# Mutating a minibinder against a purine NTP pyrophosphatase

The target is a fungal non-canonical purine NTP pyrophosphatase from leotiomyceta, possibly a single domain of the full protein. The binding site spans several of its strands, the neighboring helices and the surrounding loops.

Target sequence: MATPRKLVFITGNKNKLAEVKAILGTSVGIESQALDLPEIQGTIEDIAREKCRRAAEVVGGPVLTEDTALEFHALKGLPGPYIKSFLDALSHEGLNKLLDSFDTRAAEAVCTFAFSSGPGSDPILFQGRTEGTIVRPRGPANFGM

The binder has 63 residues, arranged as one helix followed by three strands.

Starting sequence: MSLESLFEEIKKLVVRFLASAGRRLDIGDSDDDKYVIYFEPKKKTTVVMDDKNKKEYFEYDLN

Predicted starting complex, target first:
């Protein structure tokens, strides 16, 4: 299949759009569109595929989607793909209080991009994982903790 | 540009989104700081490209 002339990045996040344009924007016309898609339960990969598949159906053409998950060692991989829901429920304060109850702040960040050429195409996943540690913000905010 | 070149650039996006040294890990669909978590990564990642269960693995240094 030939490279698409336009690619719709599914986001309402201007910072993420700027990052995508910086890398892809000289090679393909990048547009953005925010969509309110149903969240399914499943693996990070299942969720990414369904989001991208549904987005391609709505857009009617090539799309790129992104999801970032965060797996806490202390919670045996939770919240995983549900990290946004955890933040909605707990805020940063609640999430940090939860982690403070455990001996470790070790975590794995999982970034998954999915590309679909359009309706009916199986999405292609591009996923990276990195181990790391949940930290508090640097500078004055950290100083006042 | 070829489809292969597009896919190479998407792999760079994965690396860009994971890289931090005190980086703001943005998990949200909006510009709301509510969805930013501060995360200090180790220095390596493997990017997996998965096309219909045909997986290819690429190692990158985050720093």

All structures and binding outcomes here are computed rather than measured. Each round mutates the incumbent, meaning the best design so far, and is judged against it.

## Round 1: K12R and S30D

With K12R and S30D on the binder, predicted affinity roughly matches the starting design's. In the binder's helix, K12 rests against target I23, while arginine only grazes it. Loop position 30 hydrogen-bonds to target N13 through its backbone, which may be why aspartate can stand in for serine. The starting design remains the incumbent.

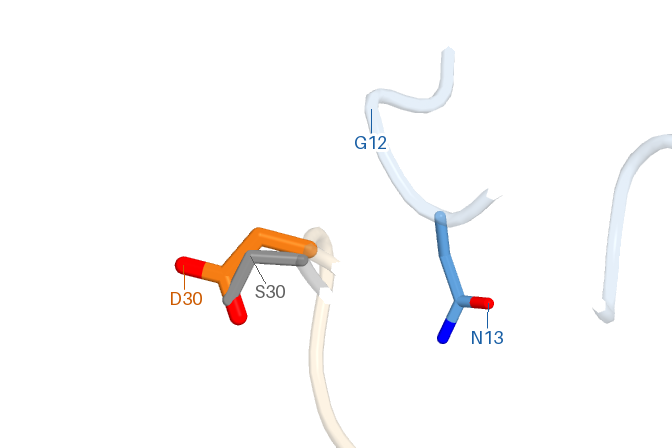
S30D beside target G12 and N13, with the old side chain gray, the new one orange and target residues blue. The close-ups each come from a single predicted structure, whose polar contacts are dashed; the discussion ignores those that don't recur across predictions.

## Round 2: L6F, L13I and I27V

The L6F, L13I, I27V variant is predicted to bind more strongly than the incumbent. At helix position 6, leucine touches target L24 and F115. Phenylalanine keeps both and reaches T3, P4, L7 and V28, plausibly filling this largely nonpolar patch better.

Binder I13 keeps leucine's partners, while the shorter loop residue V27 holds target T68 and I83 but gives up K84 and L87. No mutation is tested alone, so the credit is shared, and all three carry forward.

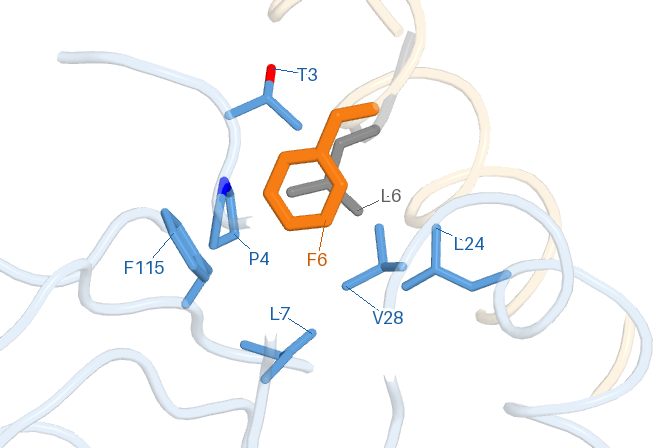
L6F among target T3, P4, L7, L24, V28 and F115.

## Round 3: L18E, I37D and K52Y

Given L18E, I37D and K52Y, the model expects diminished binding. Helix residue 18 trades some packing against the target's strands for hydrogen bonds to C111 and T130. On the binder's second strand, aspartate abandons I37's contacts with target L70, I83, L87 and I134. Charges in these nonpolar places probably cost more than loop residue Y52 gains against target D122.

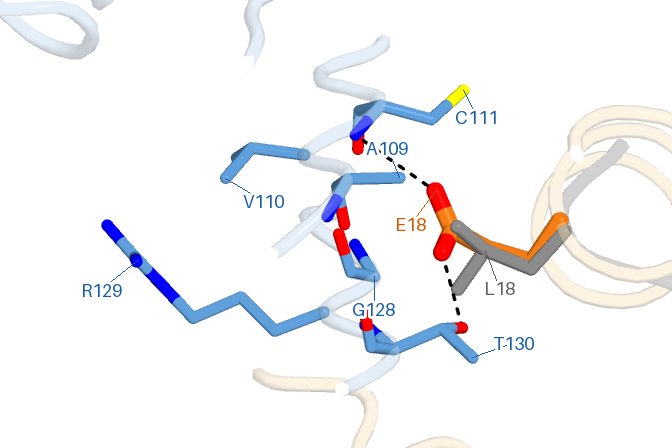
L18E against target A109, C111, G128 and T130.

## Round 4: Y35D, M49Q and D50E

With Y35D, M49Q and D50E, predicted affinity decreases. The binder's loop residue Y35 lies against target K84, L87 and D88, hydrogen-bonding to D88. Aspartate makes a salt bridge to K84, but loses L87 and puts a like charge beside D88.

On the binder's third strand, Q49 loses target I124, while E50 preserves the salt bridge to target R49. Positions 35 and 49 look the likelier causes.

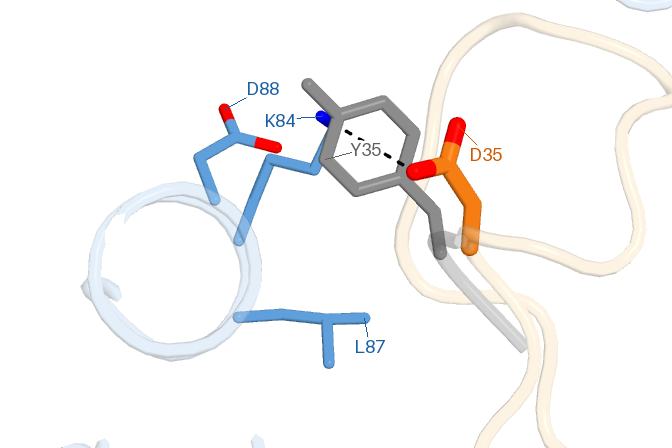
Y35D beside target K84, L87 and D88.

## Round 5: D31W, I37L and D50V

The D31W, I37L, D50V variant seems, in the model, to bind less strongly. Loop residue W31 touches target K14 and N15 but lacks aspartate's hydrogen bond to the K14 backbone. Binder L37 keeps target I83 and L87 yet misses L70 and I134, suggesting that shape matters here as well as hydrophobicity. Binder V50 retains its backbone pairing but cannot form the salt bridge to target R49.

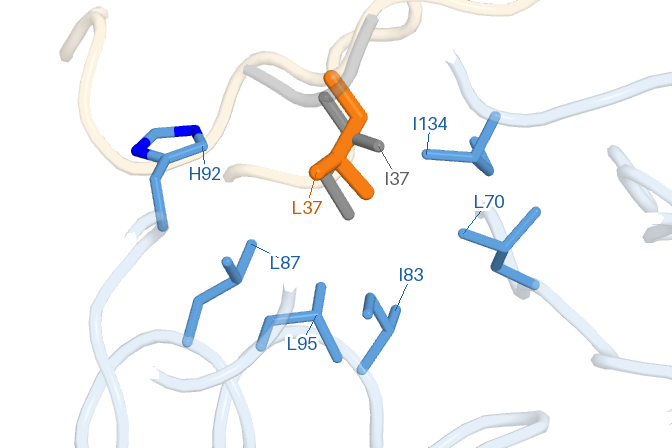
I37L among target L70, I83, L87 and I134.

## Round 6: F6L, Y35D and M49A

Given F6L, Y35D and M49A, the model expects greatly diminished binding. Restoring leucine at position 6 gives up target P4, L7 and V28. Binder D35 again sits near the negative target D88, and A49 falls short of target I124. Thinning the packing in three separate regions could explain the size of the drop.

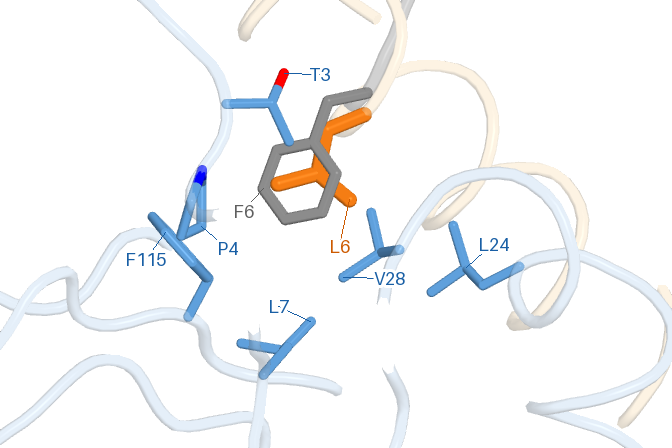
F6L with target P4, L7, L24, V28 and F115.

## Round 7: F7D, E9L and R16V

With F7D, E9L and R16V in the binder's helix, predicted affinity falls. F7 lies against the hydrophobic target residues F115, I124 and F126, whereas aspartate touches only target M1. Valine at 16 removes the salt bridge to target E19. Leucine at 9 keeps target I23 and L24, so the other two mutations are the more likely culprits.

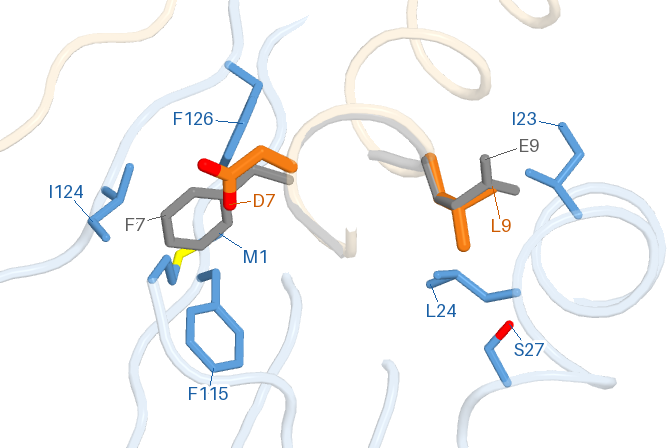
F7D and E9L near target M1, I23, L24, F115, I124 and F126.

## Round 8: E9K and V14S

The E9K, V14S variant is predicted to bind far more strongly than the incumbent. Lysine at helix position 9 still lies along target I23 and L24, and adds a hydrogen bond to the I23 backbone, a donor role that charged glutamate cannot fill. Further along the helix, S14 keeps target F113 but loses C111 and F126. Elsewhere, binder T45 gains a hydrogen bond to target T130.

The new bonds may help, though the contacts do not fully explain so large a gain. Both mutations join the incumbent.

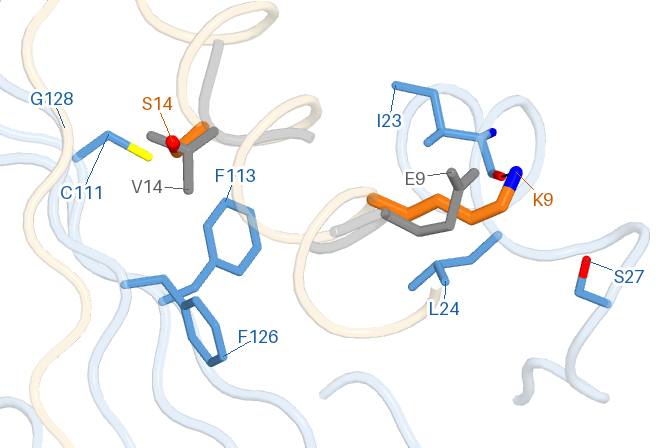
V14S and E9K with target I23, L24, C111, F113 and F126.

## Round 9: S30L and T46Q

Given S30L and T46Q, expected binding is much weaker. Leucine at 30 loses the loop's hydrogen bond to target N13 and finds no lasting partner. On the third strand, Q46 no longer pairs with the backbone of target R129. Both lost bonds involve the binder's backbone, so the new side chains may be shifting the chain itself.

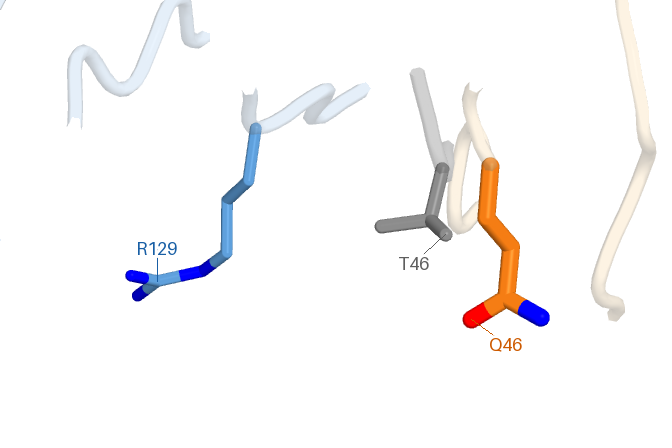
T46Q beside target R129.

## Round 10: F6A, Y35M and E40T

With F6A, Y35M and E40T, predicted affinity drops sharply. Alanine vacates nearly the whole patch that binder F6 covers, just brushing target L24. Methionine at 35 keeps target K84 and L87 but loses the packing and hydrogen bond with D88. Strand residue T40 still pairs with target T133, which points toward the two missing aromatic rings.

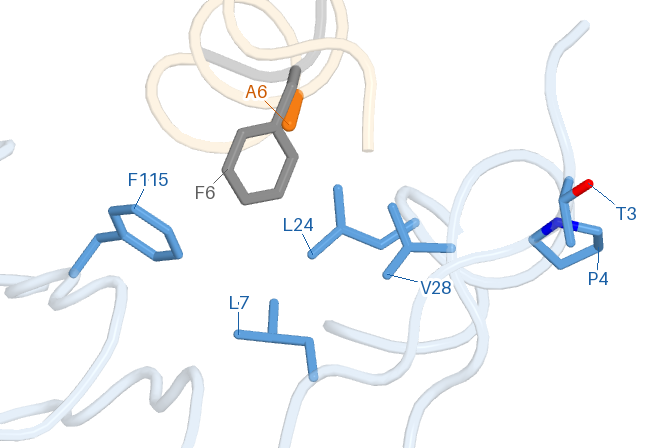
F6A among target P4, L7, L24, V28 and F115.

## Round 11: V27D and S30T

The modelled V27D, S30T variant appears to bind far less strongly. Aspartate at 27 leaves valine's place against target T68 and I83 and only skims N13. Binder T30 loses its hold on the target too. Swapping a nonpolar anchor for a charge may dislodge this loop.

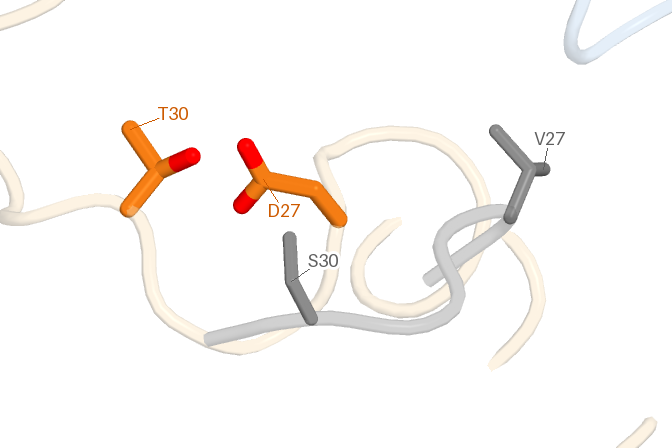
V27D and S30T, with the old binder laid onto the new pose.

## Round 12: Y35D, T45V and M49A

Given Y35D, T45V and M49A, the model expects reduced binding. Binder D35 again exchanges its hydrogen bond to target D88 for a likely repulsion, and A49 loses target I124. At strand position 45, valine resembles threonine in shape but has no hydroxyl to bond with target T130. Any of these losses could contribute.

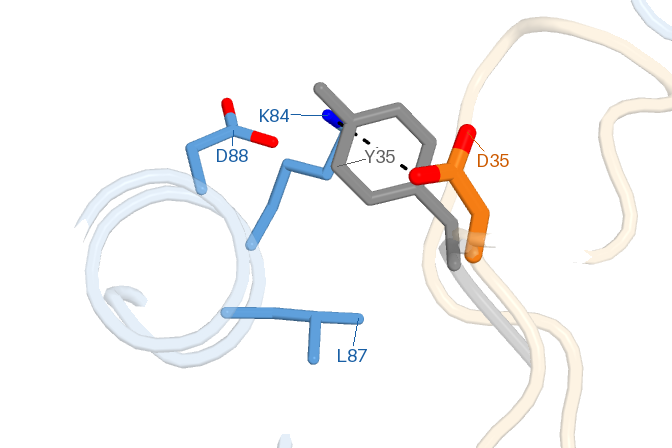
Y35D with target K84, L87 and D88.

## Round 13: I13A, D26N and V27I

With I13A, D26N and V27I, predicted affinity decreases. Alanine at helix position 13 no longer reaches target V20 or L24. On the first strand, N26 keeps its hydrogen bonds but stops packing against target K16. Isoleucine at 27 regains target K84 and L87, apparently without making up the difference.

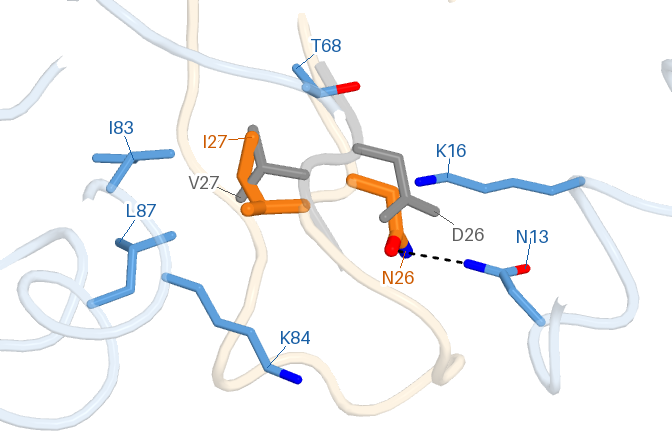
V27I and D26N near target N13, K16, T68, I83, K84 and L87.

## Round 14: F7P, L18E and R24E

The F7P, L18E, R24E variant is predicted to bind much less strongly. Proline at 7 loses target I124 and may distort the helix, since the binder's first residues also lose their hydrogen bonds to target T3. Of leucine's broad footprint at 18, glutamate retains only target C111. Binder position 24 makes no steady contact with either side chain.

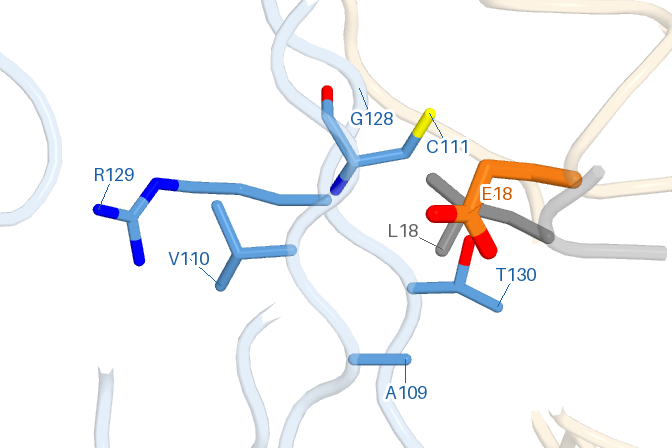
L18E over target A109, C111, G128, R129 and T130.

## Round 15: L3S and P41T

Given L3S and P41T, the model expects greatly diminished binding. At the start of the helix, serine loses leucine's contact with target M1, and the binder's first three residues let go of target T3. Strand residue T41 adds hydrogen bonds to target T130 and the E131 backbone, but these seem too little to offset the loosened end.

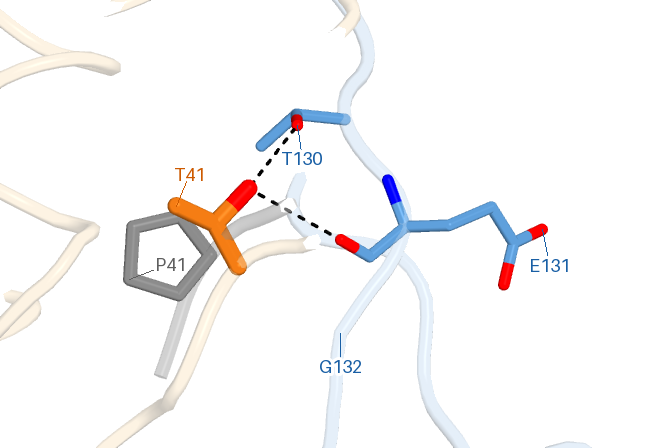
P41T beside target T130, E131 and G132.

## Round 16: F6S, V36T and F39W

With F6S, V36T and F39W, predicted affinity falls steeply. Serine at 6 replaces extensive packing with a hydrogen bond to target S27, and the bonds to target T3 disappear again. On the binder's second strand, T36 keeps its backbone bond to target H92. Binder W39 leaves target L70 and A107 and meets T130, E131 and I134, perhaps because the larger ring cannot sit where phenylalanine does.

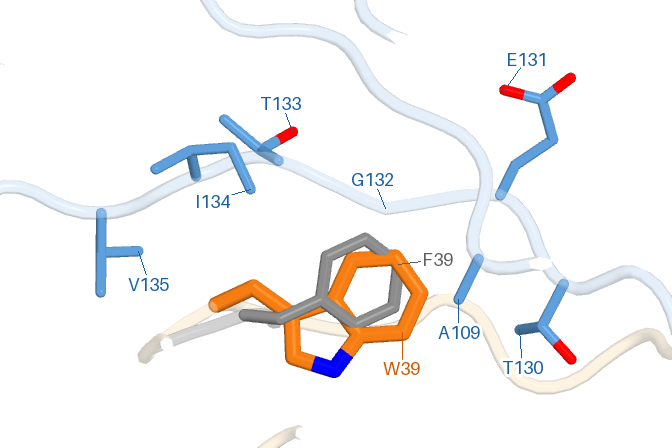
F39W with target A109, T130, E131, G132 and I134.

## Round 17: Y38V and F39N

The Y38V, F39N variant seems, in the model, to bind far less strongly. Binder position 38 loses its backbone pairing with target V135 and its contact with P137, touching G132 instead. Binder N39 leaves target L70, A107 and A109 and pairs with the T133 backbone. This change of partners suggests that the strand slips without its aromatic side chains.

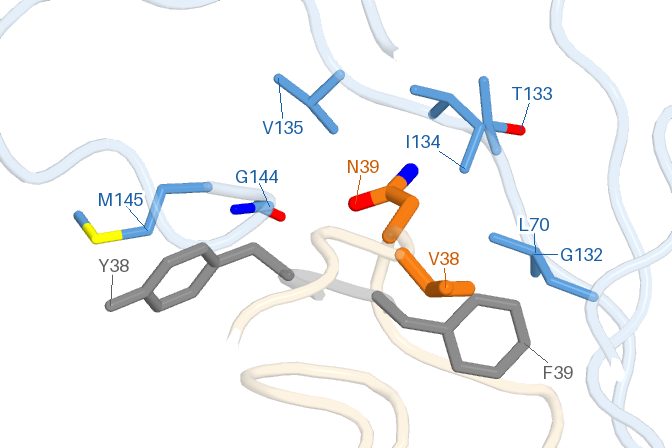
F39N and Y38V near target L70, G132, T133 and V135.

## Round 18: F7Y, S30T and Y35D

Given F7Y, S30T and Y35D, expected binding is diminished. Binder Y7 keeps target I124 and F126, and this time T30 retains the backbone bond to target N13. The clearest change is at binder D35, which again loses target L87 and brings its charge close to D88, making it the likeliest cause.

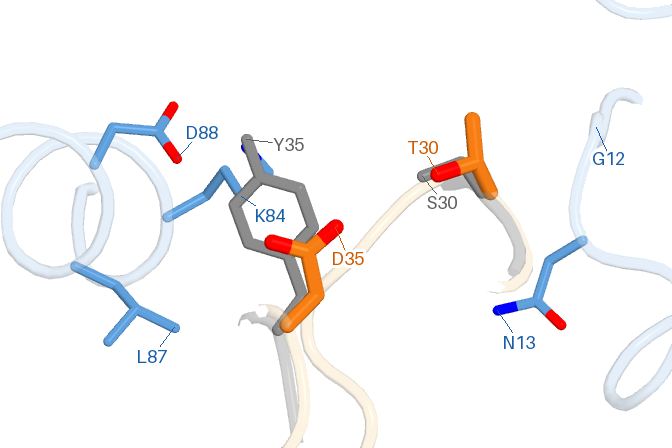
Y35D and S30T with target G12, N13, K84, L87 and D88.

## The resulting design

The best design is the incumbent from round 8, carrying L6F, E9K, L13I, V14S and I27V. It is predicted to bind far better than the start, and the model is confident in its interface.

Final sequence: MSLESFFEKIKKISVRFLASAGRRLDVGDSDDDKYVIYFEPKKKTTVVMDDKNKKEYFEYDLN

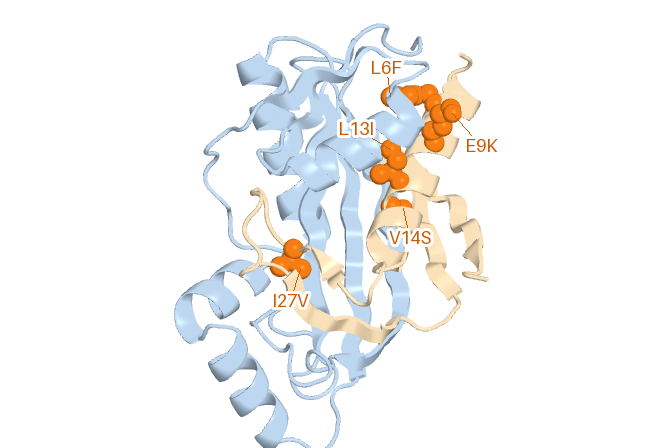
The whole final complex, with the target pale blue, the binder pale orange and side chains that differ from the start as orange spheres.

## What this target wants from a binder

Because mutations always come in groups, preferences at single positions are inferences. Along the binder's helix, the predictions favor a large aromatic at 6 for the patch around target L24 and F115, with substantial nonpolar side chains at 3, 7, 13 and 18. They also favor lysine at 9 together with serine at 14, and arginine at 16 opposite target E19.

Beyond the helix, they favor a nonpolar residue at binder position 27, tyrosine at 35 to pack and hydrogen-bond against target D88, isoleucine at 37, and the aromatic pair Y38 and F39. The binder's second and third strands pair backbone to backbone with the target between L125 and V135, supported by threonines at 45 and 46, methionine at 49 and an acid at 50 facing target R49.

The predictions disfavor shrinking the hydrophobic anchors, placing acids at binder positions 7, 18, 27, 35 or 37, and disturbing the backbone bonds to target T3 and N13. On this surface, a new hydrogen bond or salt bridge seldom appears to repay the loss of a large, well-packed side chain.